The starting design is a nanobody modelled against the molybdopterin synthase sulfur carrier subunit from Betaproteobacteria, lying across an exposed strand and the helix beside it. Every statement about binding here is a prediction drawn from a computed structure of the interface, and nothing has been measured.

Target sequence: MRIKVLFFAKLREVFETNQVDISFTGSDNKVSDVLMVLREKGGVWKDELNENKSFRIALNQEMVTKDAMLNEGDEIALFPPVTGG

Starting nanobody, numbered sequentially rather than by an antibody scheme: QVQLQESGGGLVQAGGSLRLSCAASGGTYVIEYMAWFRQAPGKAREFAAGINDDGSLIDYEDSVKGRFTISRDNAKNTMYLQMNSLKPEDTAVYYCAADLVGFTENPFAESVFTYWGKGTQVTVSS

Predicted complex (target, then binder):
Amino acid sequence: MRIKVLFFAKLREVFETNQVDISFTGSDNKVSDVLMVLREKGGVWKDELNENKSFRIALNQEMVTKDAMLNEGDEIALFPPVTGG
Amino acid sequence: QVQLQESGGGLVQAGGSLRLSCAASGGTYVIEYMAWFRQAPGKAREFAAGINDDGSLIDYEDSVKGRFTISRDNAKNTMYLQMNSLKPEDTAVYYCAADLVGFTENPFAESVFTYWGKGTQVTVSS
């Protein structure tokens, strides 16, 4: 399963990229699994995507929570929290 | 979390060959990129060879092209570097590196890689 992750606003600037791909060997993956992979990079990835932050998540252009299930080719968009991080 | 262990380093005469291995463990994720970096004494660590998950993207540093061959066996979760026609300037510590995140720009830049092995020494005598 291959997932595209898009970064917007401050996240795009801090991560110095507008998108990445993440792949899983299984089929029972959630948005939270993608966030864990990104946080394992450390530094700004761990800081900005911390579980205590209220950043916003869209899955295929629809607002979701981190518990949303993923399918092959899904696109996740991440936006910074309204009050900042 | 991914753990990487290199093996296959050693001492070899110029013109000889070595095969390095890097075994990856500790994850259920697809490792998007793997690479070999090397650091000669007194120099910065530099890219040597890189490969993506299915081998459709492979890149080499110019000085090793035609002599080194990178490959992966995903069933064994292991990357290899076949080093032929070795030269004294190939003497370095060789590091295995891996990342789970598929960057679309500069996928083999050193800063992309989250996981690193401890390195294996390759020494090429004249």
């Amino acid at each position: 399963m291959r997932i595209k992750v898009l970064f917007f606003a401050k996240l795009r600037e801090v991560f110095e990229t507008n998108q990445v791909d993440i792949s899983f060997t299984g089929s029972d993956n959630k948005v939270s699994d993608v966030l864990m992979v990104l946080r394992e990079k450390g530094g700004v990835w761990k800081d900005e995507l911390n579980e205590n932050k209220s950043f916003r998540i869209a899955l295929n252009q629809e607002m979701v929570t981190k518990d949303a299930m993923l399918n092959e080719g899904d696109e996740i968009a991440l936006f910074p929290p309204v009050t900042g991080g | 979390q991914v753990q990487l262990q290199e093996s296959g380093g050693g001492l070899v005469q110029a013109g000889g060959s070595l095969r390095l291995s890097c075994a990856a463990s500790g994850g259920t994720y697809v490792i998007e990129y793997m690479a070999w970096f090397r650091q000669a004494p007194g120099k910065a660590r530099e890219f040597a060879a890189g490969i993506n998950d299915d081998g459709s993207l492979i890149d080499y540093e110019d000085s090793v092209k035609g002599r080194f061959t990178i490959s992966r066996d995903n069933a064994k979760n292991t990357m290899y570097l076949q080093m032929n026609s070795l030269k004294p300037e190939d003497t370095a510590v060789y590091y295995c590196a891996a990342d789970l995140v598929g960057f679309t720009e500069n996928p083999f830049a050193e800063s992309v890689f989250t996981y690193w092995g401890k390195g294996t020494q390759v020494t090429v005598s004249s």

The binder's Val30 in CDR1 and Gly102 in CDR3 pair backbone to backbone with the target strand, at Ser23 and Asp21 respectively. Binder residues Tyr29, Leu100, Val101 and Phe103 cover a largely hydrophobic surface that includes the target's Val20, Phe24, Val37 and Trp45. Around it, the binder's Glu32 and Asp53 form salt bridges with target Arg2, and Asp99 forms one with target Lys41. This is the first reference, the design against which substitutions are judged until another replaces it.

Asp53Leu, Leu100Ala and Thr114Ile together are predicted to diminish binding. The model cannot place this design reliably, so only the old contacts offer clues. Leucine cannot keep the CDR2 salt bridge to target Arg2, alanine has less reach toward target Val37, and isoleucine lacks the hydroxyl that suits threonine to hydrogen bonding with target Lys41. Any of these could contribute.

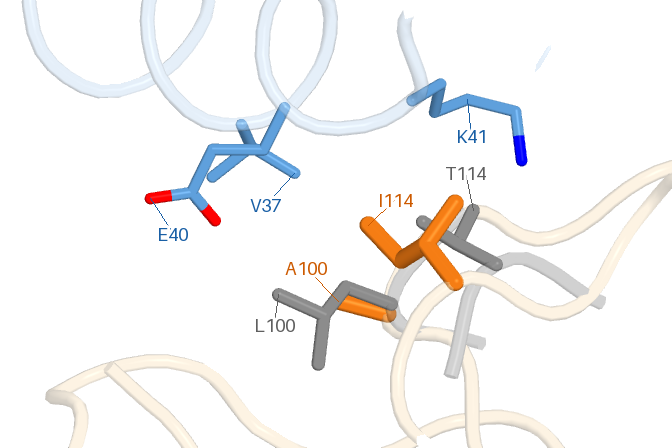
Leu100Ala and Thr114Ile near target Val37, Glu40 and Lys41, with old side chains in gray, new ones in orange and target residues in blue. These views use one predicted model apiece and draw its polar contacts as dashes; the discussion ignores those that don't recur across predictions.

The next design combines Asp99Asn, Leu100Ile and Tyr115Trp in CDR3, and is predicted to diminish binding sharply. No dependable pose emerges. Asparagine removes the charge that paired with target Lys41, isoleucine changes the shape resting on target Val37, and tryptophan drops the hydroxyl available to target Glu40. Substitutions that look conservative can still remove the very feature a contact uses.

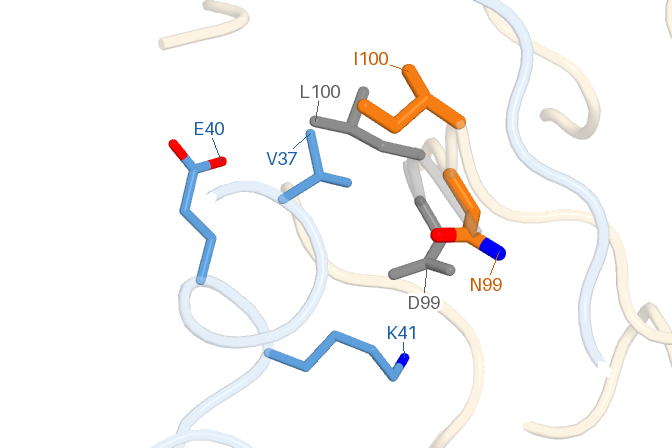
Leu100Ile and Asp99Asn beside target Val37, Glu40 and Lys41.

With Tyr29Leu and Tyr115His, predicted binding is greatly diminished, and the placement is again uncertain. Tyr29 lay against the target's Phe24 and Val37, while Tyr115 hydrogen bonded to its Glu40. Both replacements are shorter and may fall short of those partners.

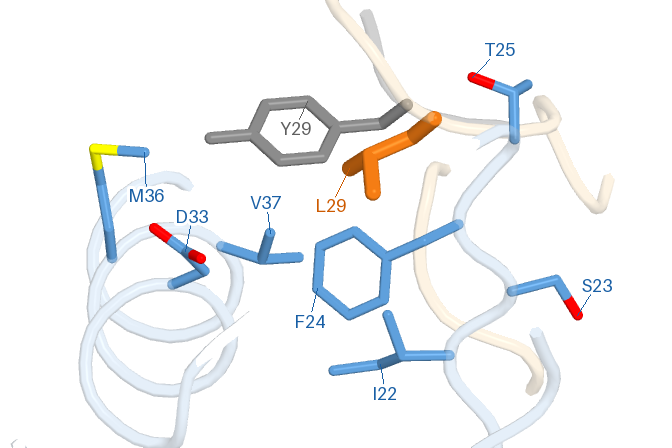
Tyr29Leu among target residues including Phe24 and Val37.

Pairing Thr28Ser with Thr114Trp is predicted to diminish binding heavily, leaving no trustworthy pose. Residue 28 reached target Thr25 through its backbone, which serine retains. That makes the bulky tryptophan, where a small threonine fitted against target Lys41, the likelier cause, though neither is tested alone.

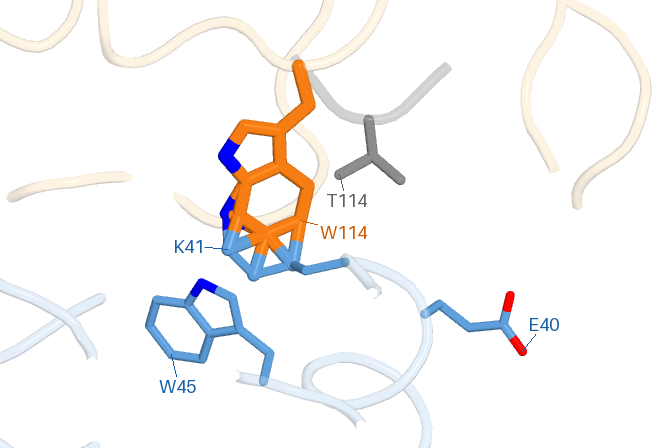
Thr114Trp next to target Glu40, Lys41 and Trp45.

Val30Asn, Asp99Trp and Gly102His are predicted to diminish binding by a wide margin. The model settles on no clear arrangement. This set alters both residues that pair with the target strand, makes the side chain against target Phe24 polar, and removes the salt bridge to target Lys41, so the loss has several possible sources.

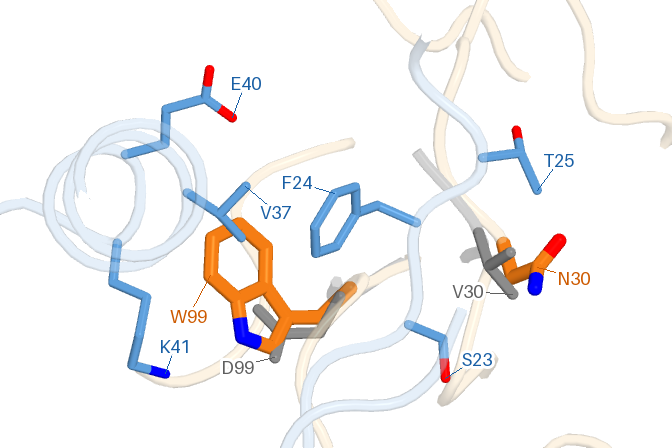
Val30Asn and Asp99Trp with target residues including Ser23, Phe24 and Lys41.

For Asp99Val with Val101Ile, the prediction is strongly diminished binding, with no reliable pose. Valine at 99 offers target Lys41 no countercharge. Val101 was nestled among the target's Val20, Leu38 and Lys41, where even one added carbon might crowd the fit.

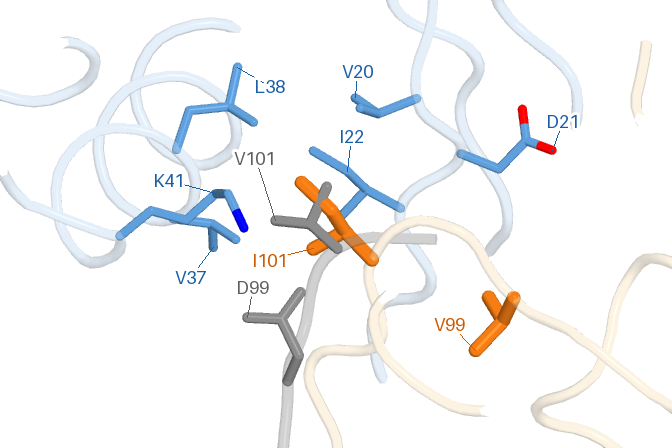
Val101Ile and Asp99Val near target Val20, Leu38 and Lys41.

Combining Phe103Leu, Thr104Ser and Thr114Val is predicted to diminish binding substantially, and the binder's position is unresolved. Phe103 spanned the target's Thr17, Val20, Lys41 and Trp45, a patch that leucine would probably cover less fully. Valine keeps the shape of Thr114 but loses its hydroxyl, while Thr104 had no consistent contact to lose.

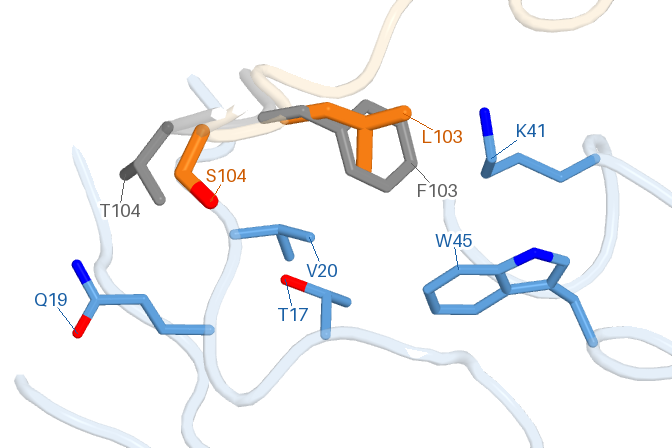
Phe103Leu and Thr104Ser by target Thr17, Val20, Lys41 and Trp45.

Tyr29Phe and Glu32Asn, both in CDR1, leave predicted binding essentially unchanged. Phenylalanine rests on target Phe24 and Val37 just as tyrosine did. Asn32 gives up the salt bridge to target Arg2 and the hydrogen bonds to target Ser23, and only grazes target Asp21. Either those polar contacts add little or the phenylalanine offsets their loss. The starting design remains the reference.

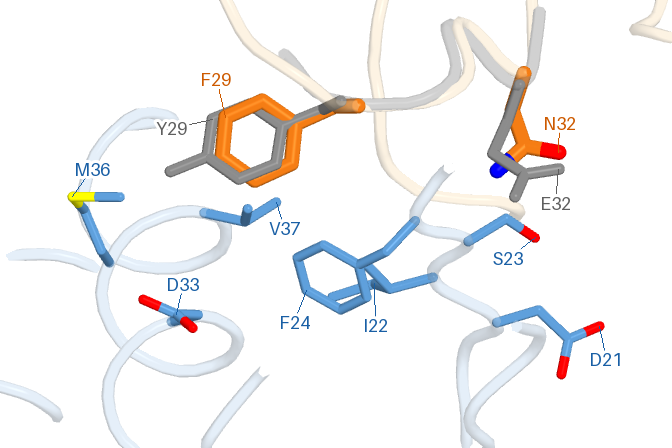
Tyr29Phe and Glu32Asn facing target Asp21, Ser23, Phe24 and Val37.

Tyr29Phe, Glu32Gln and Gly102Lys are predicted to boost binding greatly. Phe29 now reaches the target's Ile22 and Asp33 as well as Phe24 and Val37. Gln32, longer than asparagine, keeps a hydrogen bond to target Ser23, though the bridge to Arg2 is gone. Lys102 preserves the backbone pairing with target Asp21 and lays its side chain against that residue, where a positive charge should be welcome. Meanwhile, the binder's Val101 gains contact with target Ile22, and Val30 slips off target Phe24.

Since Tyr29Phe also appeared in the unchanged design, the gain probably depends on Gln32, Lys102 or the combination. All three substitutions carry forward into the new reference.

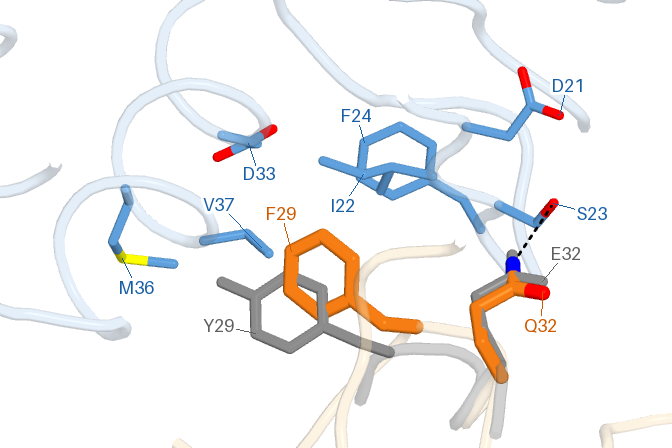
Tyr29Phe and Glu32Gln alongside target Ile22, Ser23, Phe24, Asp33 and Val37.

On this reference, Phe29Tyr, Val30Ile and Tyr115Ser are predicted to diminish binding severely. The model offers no convincing pose. The starting design accommodated tyrosine at 29, so suspicion falls more on the added bulk beside target Ser23, or on a serine probably too short to reach target Glu40.

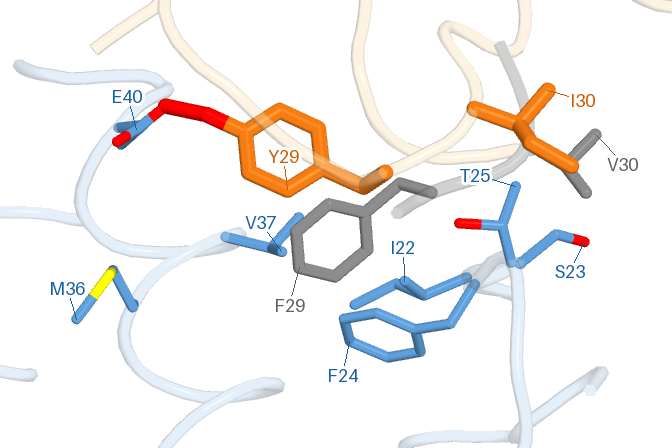
Phe29Tyr and Val30Ile near target Ser23, Phe24 and Val37.

Leu100Ile, Phe103Leu and Tyr115Phe bring a prediction of much diminished binding, without a settled pose. All three side chains are hydrophobic, but isoleucine branches differently against target Val37, leucine offers no ring to target Trp45, and phenylalanine cannot hydrogen bond to target Glu40. Hydrophobic character alone seems insufficient here.

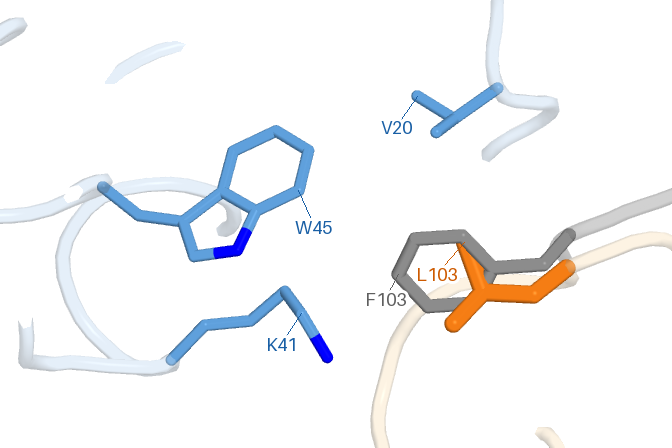
Phe103Leu beside target Val20, Lys41 and Trp45.

A design carrying Asp99Arg, Lys102Phe and Tyr115Trp is predicted to diminish binding steeply, and cannot be positioned with confidence. Arginine would face target Lys41 with a like charge, phenylalanine removes the positive charge near target Asp21, and tryptophan changes the hydrogen-bonding partner of target Glu40. Poorer charge matching is a plausible explanation.

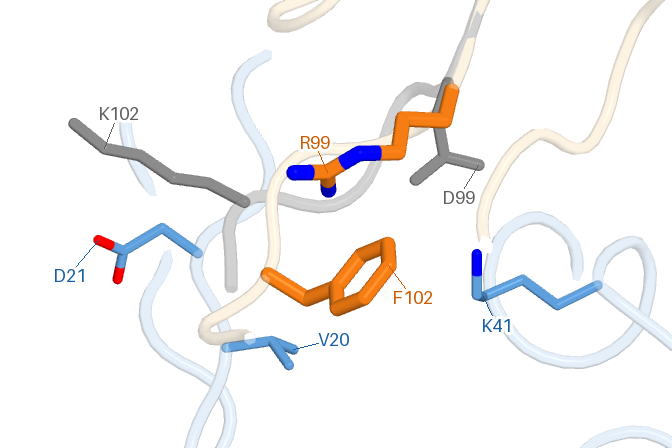
Lys102Phe and Asp99Arg near target Val20, Asp21 and Lys41, with the variant laid onto the reference's pose.

Phe103Tyr with Tyr115Ser is predicted to diminish binding markedly, again with no firm placement. The new hydroxyl at 103 may fit poorly among the target's Val20, Lys41 and Trp45. However, Tyr115Ser takes away the ring that lay on target Glu40 and has already featured in a large loss, so it could be responsible alone.

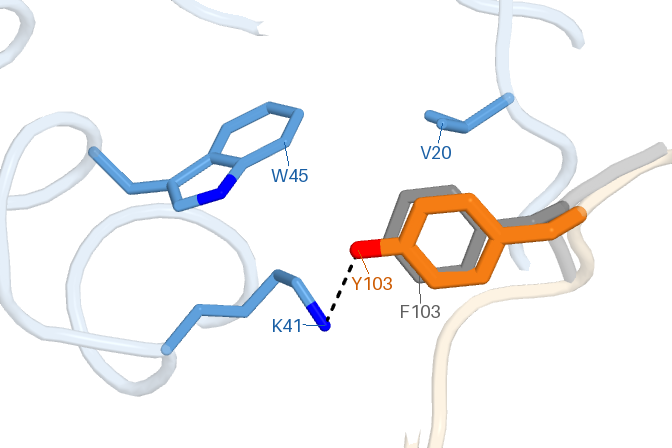
Phe103Tyr against target Val20, Lys41 and Trp45.

Under Val30Phe, Gln32Arg and Thr114Glu, predicted binding is diminished drastically, and the pose is indeterminate. A large ring at 30 might disturb the backbone pairing with target Ser23. Arginine at 32 puts a positive charge where glutamate once paired with target Arg2, and glutamate at 114, although near target Lys41, could be repelled by target Glu40.

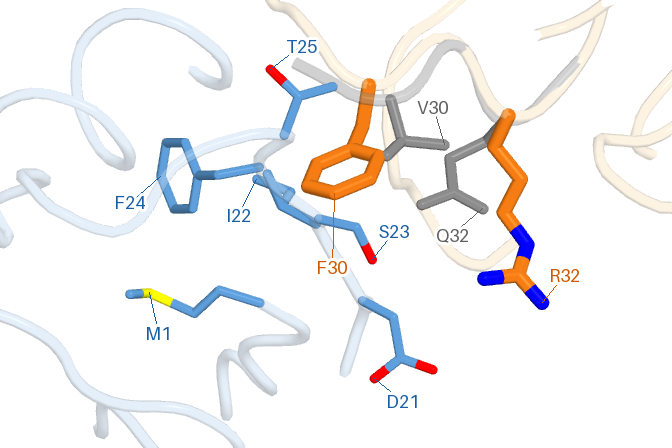
Val30Phe and Gln32Arg along target Asp21 to Thr25, with the variant laid onto the reference's pose.

Tyr33His and Val112Arg together are predicted to boost binding. The contacts at these positions do not explain why: the binder's residue 33 has no lasting contact before or after, and Arg112 keeps the backbone hydrogen bond that valine made to target Lys41. Elsewhere, the binder's Glu105 now touches and hydrogen bonds to target Thr17, which may reflect a small shift in CDR3. Neither substitution can be credited alone, and both join the reference.

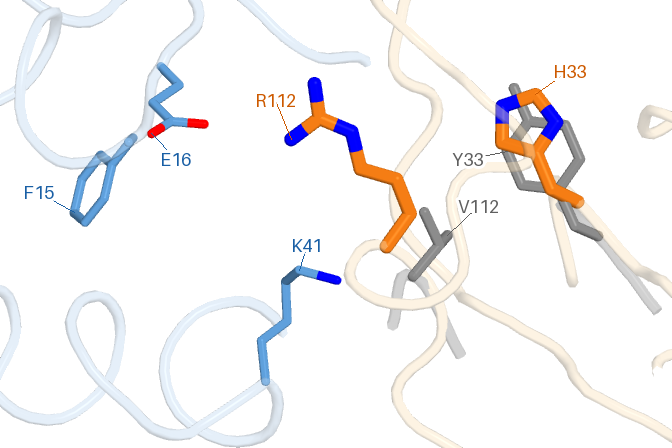
Val112Arg and Tyr33His, shown with target Phe15, Glu16 and Lys41.

Phe29Thr, Leu100Tyr and Tyr115Trp are predicted to diminish binding. Thr29 still touches target Phe24 and Val37, though with a smaller surface, and Tyr100 adds hydrogen bonds to the target backbone at Val37 and Lys41. But Trp115 only brushes target Glu40, losing the hydrogen bond, and the binder's Thr114 no longer lies against target Lys41. The new bonds apparently do not repay these losses.

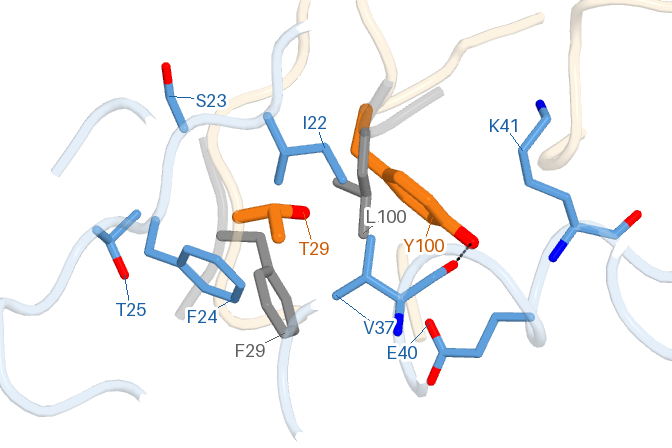
Phe29Thr and Leu100Tyr near target Phe24, Val37 and Lys41.

The best design overall therefore carries Tyr29Phe, Glu32Gln, Tyr33His, Gly102Lys and Val112Arg. Its predicted binding is far stronger than the start's, although the modelled interface is only moderately certain.

Its sequence: QVQLQESGGGLVQAGGSLRLSCAASGGTFVIQHMAWFRQAPGKAREFAAGINDDGSLIDYEDSVKGRFTISRDNAKNTMYLQMNSLKPEDTAVYYCAADLVKFTENPFAESRFTYWGKGTQVTVSS

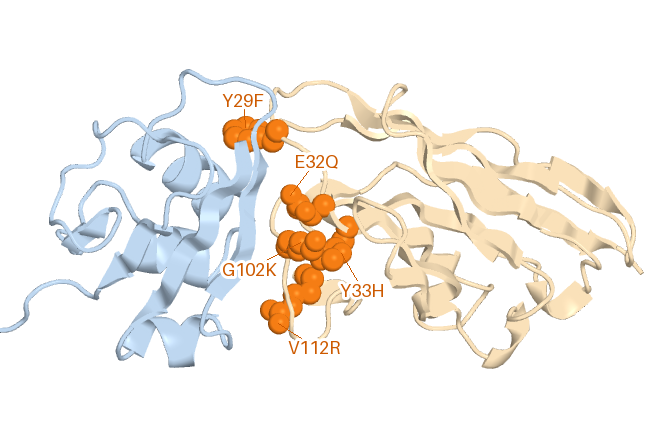
The whole final complex, with the target in pale blue, the binder in pale orange and side chains that differ from the start as orange spheres.

Because substitutions always came in groups, the lessons for individual positions are inferences. Along the target strand, the predictions favor backbone pairing from binder positions 30 and 102, with valine at 30, a neutral glutamine at 32 to reach target Ser23, and lysine at 102 against target Asp21, despite the like charge of target Arg2 nearby. Over the hydrophobic surface, they favor Phe29 on target Phe24 and Val37, Leu100 on target Val37, a compact Val101 by target Val20, and Phe103 against target Trp45.

At the helix, they favor an acidic residue at 99 and a small hydroxyl side chain at 114 for target Lys41, with tyrosine at 115 for target Glu40. His33 and Arg112 are favored as a pair, for reasons that remain unclear. The changes to avoid are those that remove these polar partners of the helix, crowd position 30 or reshape the hydrophobic CDR3 side chains: every design that altered binder position 30, 99, 100, 101, 103, 114 or 115 is predicted to bind less well than its reference.